User: The target is cytochrome c from a Deltaproteobacteria bacterium.

Target sequence: MRRVLPLVLVAACNTSTGAGSSVDGADLYAKFCAPCHGVAGKPDATMIARLGVRDLTSPELRARITPALIDYQIRAGSQNKLMPSFAGAFTDEQIKAIAEYVASPKFLAR

Starting minibinder sequence: GEEGEISEEIREEIERRKEFLQKEFKEDIKKVPKGEAKLAKKKFQKKLKAFYEEAAKAGGNKIKVFMEFMKAIMEIDKLIPKKYLQ

Predicted structure:
């Protein structure tokens, strides 16, 4: 009868504005970051050419990558705004989870 | 917004993305022979309209707006044969 209303209310309890309730960094990356950055962190040639998407596997980046660096980048977006700020679109916990995943050796391993 | 109201911030985001797509295509289409450019321009307008419509349907979901922008980038990039983009 009103099953949709109770589910909508629960789903809207200030958990997120667009990314759902997951806090699994690998899952969030695959769903929301990979279309631009590539499943393994290596962007499609079109993304590089059109948007300047950074290769997340490059030796230069990996040498200095930290969870804090990635967390900042997700929150701020890029200087030219082609990567938007995701503050408010992901919860703080979700941003932390993505940042830890991307910064981890697990991100590079298959 | 419960029914998909779009904040001014999201409207500005959509317009920024639309302007980027237009700028990119405008530069690319200059490189295309006049006879082939007409069809590419028609397809571009169709893709641009589709982007705007789908982004507006996102209901203020910033992530969905960005995902539609990504889709549009890939589709529009294919409208210009690579041989003209050297």
């Amino acid at each position: 009868m009103r099953r949709v209303l109770p589910l909508v209310l629960v789903a809207a309890c200030n958990t997120s504005t667009g990314a759902g309730s997951s806090v699994d960094g690998a899952d969030l990356y695959a769903k929301f970051c990979a279309p631009c950055h590539g499943v393994a962190g290596k962007p499609d040639a079109t993304m590089i050419a059109r948007l300047g998407v950074r290769d997340l596997t490059s030796p230069e980046l990996r040498a200095r990558i930290t969870p804090a660096l990635i967390d900042y980048q997700i929150r701020a977006g890029s200087q030219n705004k082609l990567m938007p700020s995701f503050a408010g679109a992901f919860t703080d916990e979700q941003i932390k989870a993505i940042a830890e995943y991307v910064a981890s050796p697990k991100f590079l391993a298959r | 917004g419960e029914e998909g109201e779009i904040s001014e911030e999201i409207r500005e985001e959509i317009e920024r993305r639309k302007e980027f797509l237009q700028k990119e295509f405008k530069e690319d289409i200059k490189k295309v022979p006049k006879g082939e450019a007409k069809l590419a321009k028609k397809k571009f307008q169709k893709k641009l309209k589709a982007f705007y419509e789908e982004a507006a349907k996102a209901g203020g979901n910033k992530i969905k707006v960005f995902m539609e922008f990504m889709k549009a980038i890939m589709e529009i990039d294919k409208l210009i044969p690579k041989k003209y983009l050297q």

Model: All structures and binding outcomes here are computed rather than measured.

User: The first step mutates the binder's phenylalanine 69 to lysine, in helix 3, where it rests against target Leu51. Any binding benefit?

Model: None. It's a large predicted liability, with no reliable bound arrangement. A charge probably sits poorly against the oily leucine.

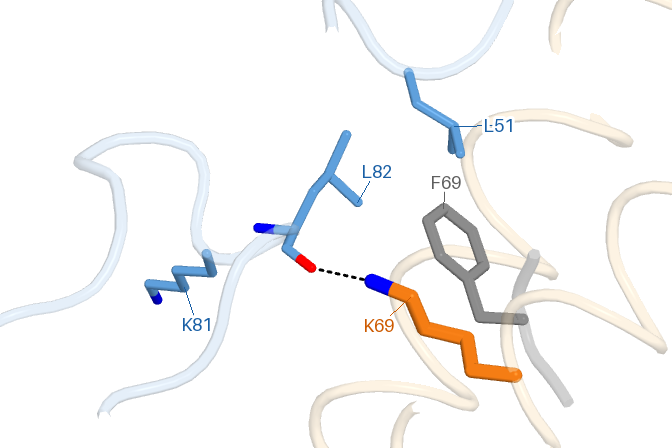
Phenylalanine 69 to lysine near target Leu51, Lys81 and Leu82, with the old side chain gray, the new orange and target residues blue. Here and below, any dashes link polar atoms that lie close in one sampled model; the description keeps to bonds found in a majority of the models.

User: In helix 1, binder Arg17 hydrogen-bonds to the target backbone at Lys81 and Leu82, while Phe20 touches target Leu51 and Leu82. What do arginine 17 to glutamine and phenylalanine 20 to leucine do to affinity?

Model: They reduce predicted affinity and leave the placement uncertain. Shorter side chains may miss those partners, though either mutation could be responsible.

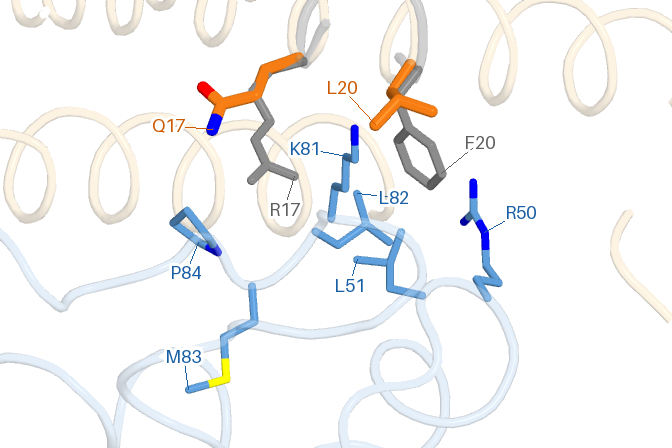
Arginine 17 to glutamine and phenylalanine 20 to leucine, near target Leu51, Lys81 and Leu82.

User: Binder Ile73, in helix 3, meets target Met47 and Arg50. With isoleucine 73 to methionine and phenylalanine 20 to methionine, would the binder hold on more firmly?

Model: No, far less firmly in the prediction, and no convincing complex emerges. Flexible methionines may fit less snugly than the ring and branched chain they replace.

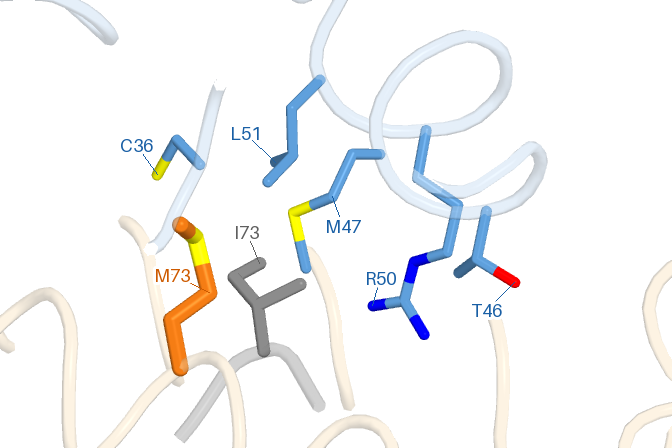
Isoleucine 73 to methionine, near target Met47, Arg50 and Leu51.

User: Suppose we introduce arginine 17 to isoleucine, lysine 62 to asparagine and aspartate 77 to glutamate. In helix 3, Lys62 hydrogen-bonds to target Ser85's backbone, and Asp77 engages target Thr46 and Arg50. What happens?

Model: Binding is predicted to weaken, and the new contacts are uncertain. Isoleucine cannot supply arginine's hydrogen bonds, but all three mutations remain suspects.

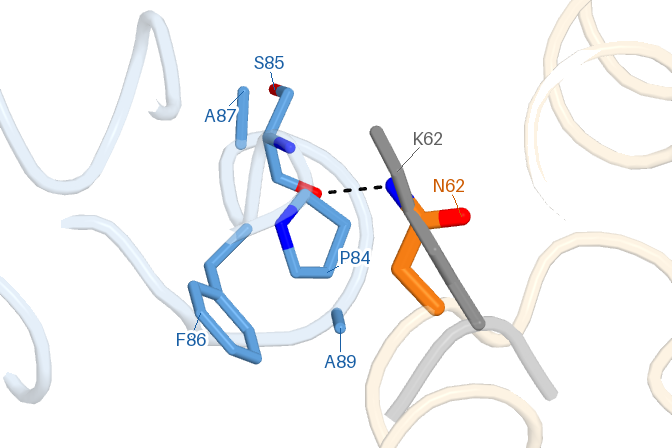
Lysine 62 to asparagine, near target Pro84, Ser85 and Phe86.

User: Binder Met74, in helix 3, lies against target Thr46 and Met47. Would swapping the parent for the methionine 74 to arginine variant improve our hit?

Model: Yes, a predicted improvement, and this becomes the parent. Arg74 still touches Met47, and adds a salt bridge to target Asp44 and a hydrogen bond to target Pro35's backbone. Its long stem likely preserves packing while its charged tip reaches partners methionine could not use.

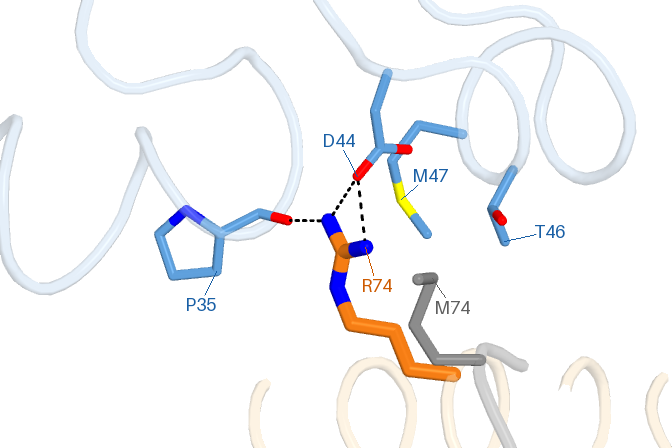
Methionine 74 to arginine, with target Pro35, Asp44, Thr46 and Met47.

User: Any benefit from asparagine 61 to threonine with isoleucine 73 to valine? The binder's loop residue Asn61 grazes target Thr17 and Gly18, and Ile73 now leans on target Arg50.

Model: No predicted benefit, no harm, so the parent stays. Thr61 brushes Gly18, and Val73 touches target Met47 and Arg50. The smaller branched chain apparently suffices.

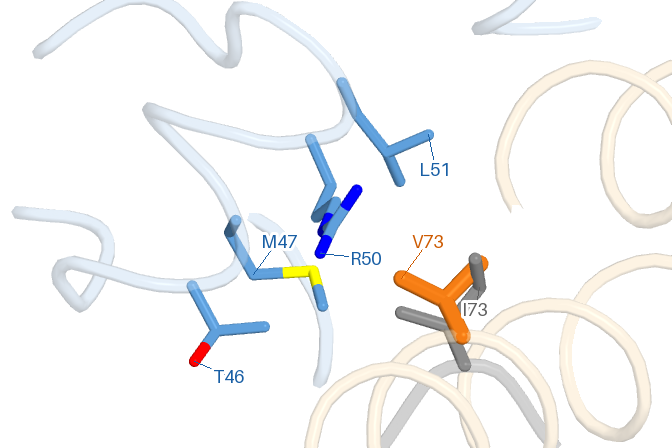
Isoleucine 73 to valine, near target Met47, Arg50 and Leu51.

User: What does asparagine 61 to threonine do to affinity alongside glycine 4 to glutamate, in a binder loop with no lasting target contact?

Model: The pair leaves predicted affinity about where it was. Neither new residue settles against the target, which probably explains the indifference.

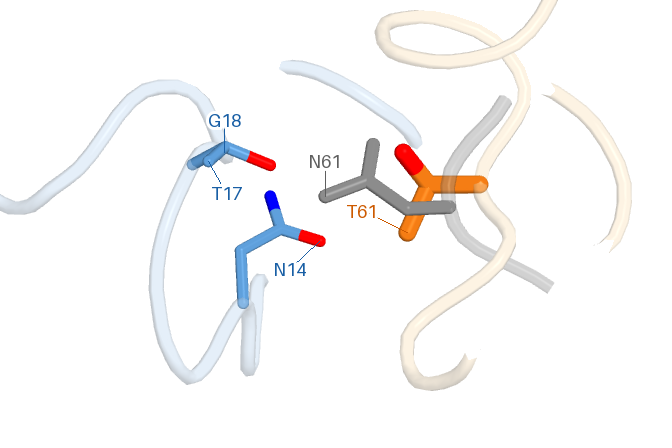
Asparagine 61 to threonine, near target Asn14, Thr17 and Gly18.

User: Binder Phe66, in helix 3, covers target Pro84 and Phe86, while Arg17 holds target Lys81 and Leu82. Would arginine 17 to glycine with phenylalanine 66 to glycine give a firmer grip?

Model: No, a looser one is predicted. Neither glycine keeps a steady contact, although binder Phe69 and Ile73 gain packing. Glycine also tends to destabilize helices, which may add to the cost.

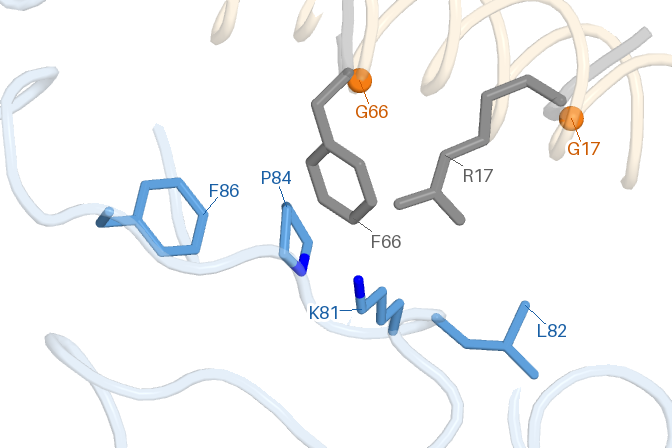
Arginine 17 and phenylalanine 66 to glycine, with target Lys81, Leu82, Pro84 and Phe86.

User: Suppose helix 1 takes glutamate 13 to aspartate and glutamate 24 to tryptophan. Glu13 skims target Pro84, and Glu24 forms a salt bridge with target Arg50. What follows?

Model: Binding is expected to weaken. Asp13 grazes target Lys81, Trp24 lies against Arg50, and the binder shifts position. Packing may be a poor substitute for the lost charge pairing.

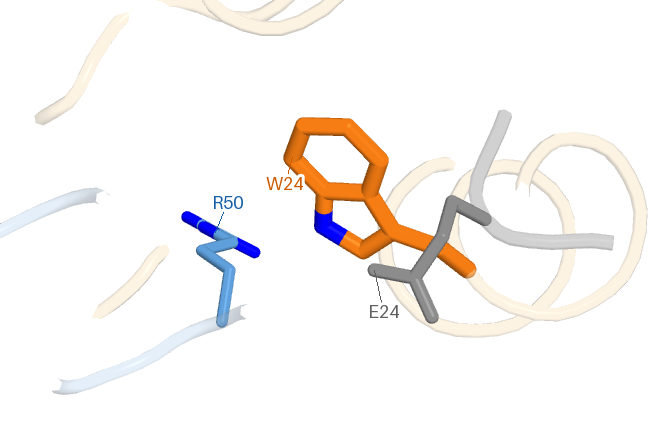
Glutamate 24 to tryptophan, beside target Arg50.

User: Would asparagine 61 to threonine alone, at that light contact with target Thr17 and Gly18, improve on the parent?

Model: No, it's a lateral change in the predictions. Thr61 only brushes Gly18, seemingly too little to matter.

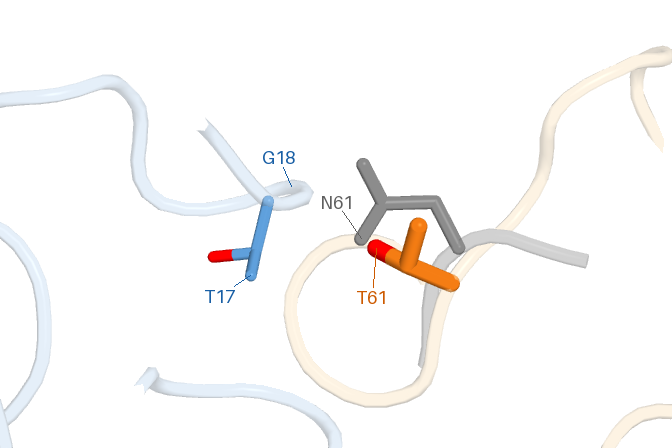
Asparagine 61 to threonine, with target Thr17 and Gly18.

User: Any benefit from asparagine 61 to threonine, isoleucine 63 to valine and phenylalanine 66 to alanine together? In helix 3, Ile63 touches target Ala19, Phe32, Phe86, Ala89 and Phe90, and Phe66 covers Pro84 and Phe86.

Model: Yes, a predicted benefit, and all three carry forward. Thr61 reaches target Ala89, Val63 keeps Phe86 and Ala89, and Ala66 keeps Pro84. Binder Lys62 loses its hydrogen bond, but Phe69 gains target Leu82, Met70 trades Leu51 for Pro35, and Ile73 gains Leu51. Less bulk may let the helix seat better, though no single mutation can take credit.

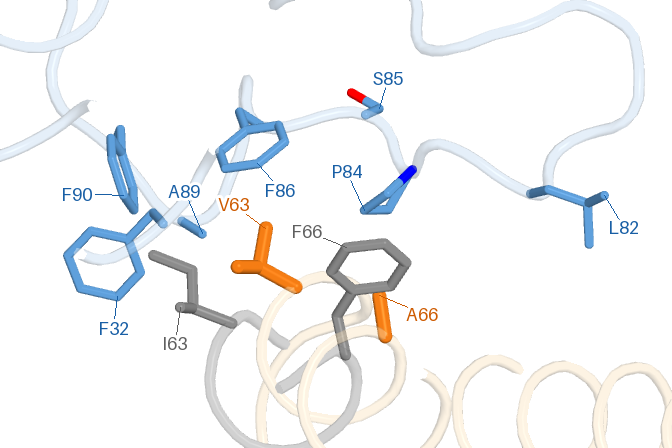
Isoleucine 63 to valine and phenylalanine 66 to alanine, near target Pro84, Phe86 and Ala89.

User: Binder Arg16, in helix 1, sits near the likewise positive target Lys81, and Ile73 touches target Arg50 and Leu51. What do arginine 16 to phenylalanine and isoleucine 73 to valine do to affinity?

Model: They raise predicted affinity, making this the parent. Phe16 lies against target Lys81 and Leu82, while Val73 adds Met47. Replacing repulsion with packing is the likelier cause, since the earlier valine variant was neutral, but phenylalanine is not tested alone.

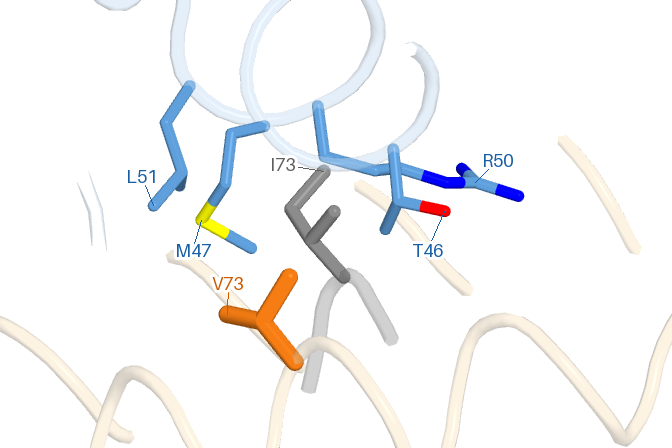
Isoleucine 73 to valine, with target Thr46, Met47, Arg50 and Leu51.

User: Would the binder hold more firmly with glutamate 5 to asparagine, lysine 26 to glutamate and lysine 62 to leucine? The first two, in helix 1, lack steady target contacts, and Lys62 now just skims target Pro84.

Model: No, less firmly, as modelled. Positions 5 and 26 stay unengaged. Leu62 meets target Pro84, Phe86 and Ala89, but binder Thr61 and Val63 lose Ala89, suggesting that leucine displaces its neighbors.

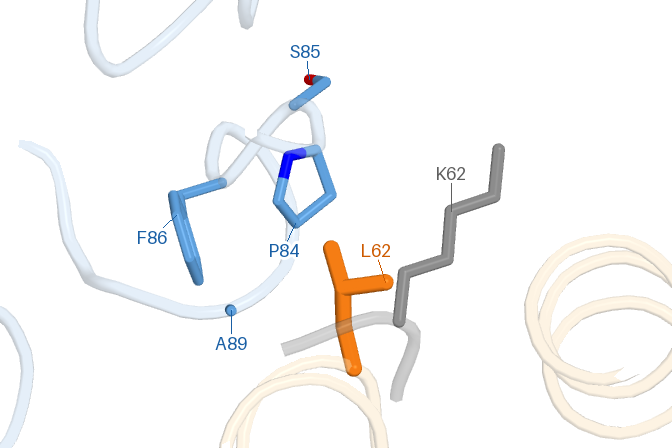
Lysine 62 to leucine, with target Pro84, Ser85, Phe86 and Ala89.

User: Suppose lysine 62 to leucine comes alone, at that same glancing contact. What happens?

Model: Predicted binding weakens, so this mutation is costly by itself. Leu62 takes target Ala89 while binder Thr61 and Val63 lose it, and Ala66 leaves target Pro84. The new contact seems not to repay those losses.

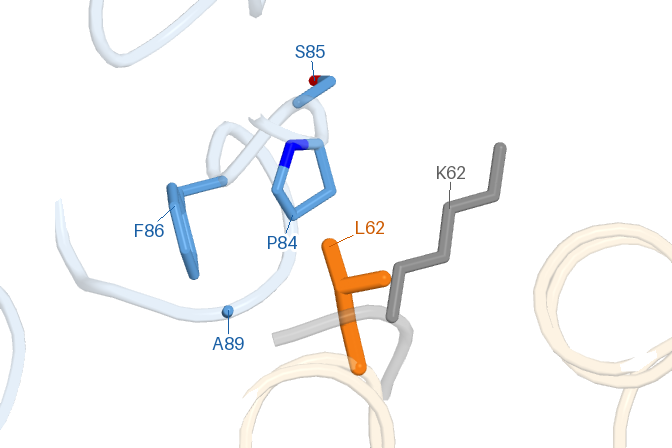
Lysine 62 to leucine alone, near target Pro84 and Ala89.

User: Would the arginine 17 to asparagine variant improve our hit? Arg17 touches target Leu82 and bonds to the backbone there and at Lys81.

Model: No, it's a predicted setback. Asn17 makes no lasting contact, and binder Phe16 loses Leu82. Arginine's reach and hydrogen bonding probably both matter, consistent with every variant that replaces it.

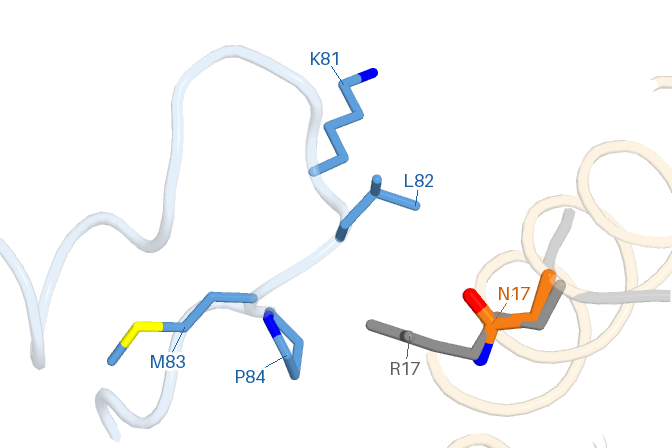
Arginine 17 to asparagine, near target Lys81 and Leu82.

User: Any benefit from phenylalanine 20 to glutamine, aspartate 28 to histidine and methionine 70 to glutamate? Phe20 touches target Leu51 and Leu82, Asp28 in helix 1 pairs with target Arg50, and Met70 in helix 3 meets target Pro35, Cys36 and Met47.

Model: None. Together they're a predicted liability. Gln20 loses Leu51, His28 hydrogen-bonds to Arg50 instead of forming a salt bridge, and binder Glu24's bridge goes too. Glu70 keeps methionine's neighbors but puts a charge in a largely nonpolar patch. Any of these could contribute.

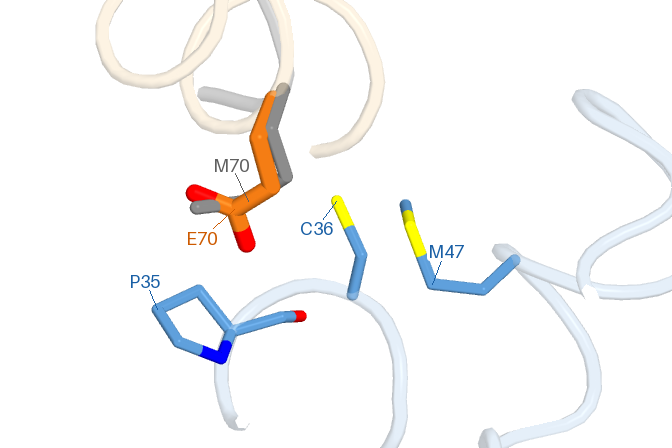
Methionine 70 to glutamate, with target Pro35, Cys36 and Met47.

User: What does glutamate 15 to lysine, a helix 1 position without steady target contact, do to affinity alongside lysine 62 to leucine, beside target Pro84?

Model: The pair reduces predicted affinity. Lys15 stays unengaged, Leu62 only grazes target Ser85, Phe86 and Ala89, and its binder neighbors again lose Ala89 and Pro84. Leucine is the likely cause, given its result alone.

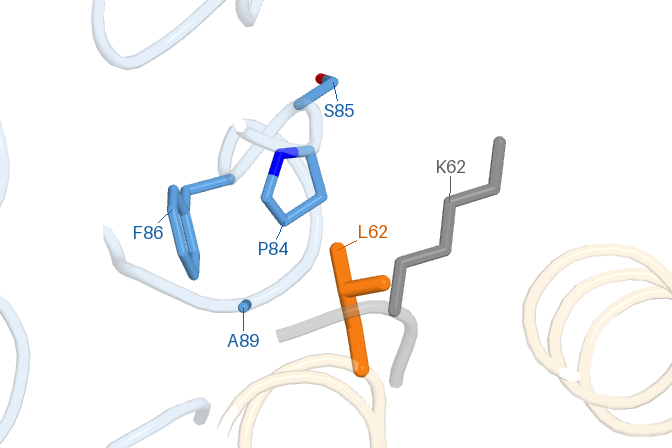
Lysine 62 to leucine, near target Ser85, Phe86 and Ala89.

User: Which design is best overall?

Model: The parent carrying Phe16, Thr61, Val63, Ala66, Val73 and Arg74. It is predicted to bind far better than the start, with a confidently modelled interface.

Final sequence: GEEGEISEEIREEIEFRKEFLQKEFKEDIKKVPKGEAKLAKKKFQKKLKAFYEEAAKAGGTKVKVAMEFMKAVREIDKLIPKKYLQ

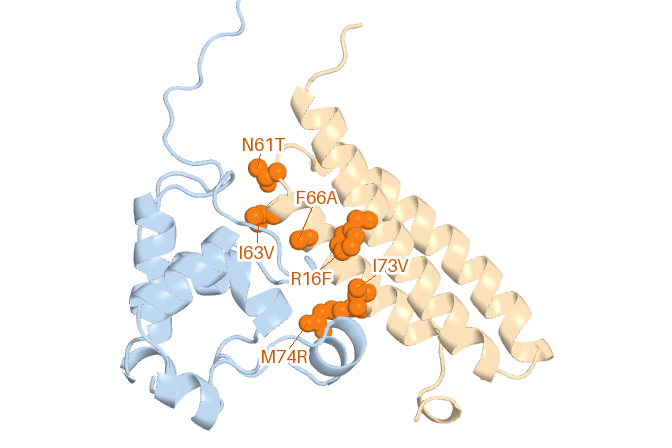
The final complex, with the target pale blue, the binder pale orange and side chains that differ from the start as orange spheres.

User: What does this target want from a binder?

Model: The predictions favor a nonpolar center: binder phenylalanines at 16, 20 and 69 around target Leu51 and Leu82, and methionines at 67 and 70 over target Pro35. Small side chains at 61, 63 and 66 work as a group along target Pro84, Phe86 and Ala89, and valine suffices at 73.

Around that center, they favor binder Arg17 for the backbone of target Lys81 and Leu82, Arg74 for target Asp44 and Pro35, and acidic residues at 24, 28 and 77 for target Arg50. They disfavor lysine at 69, leucine at 62 and shortening Arg17. Less certainly, because those mutations come in groups, they argue against replacing Phe20, putting a charge at 70 or giving up the salt bridges to Arg50.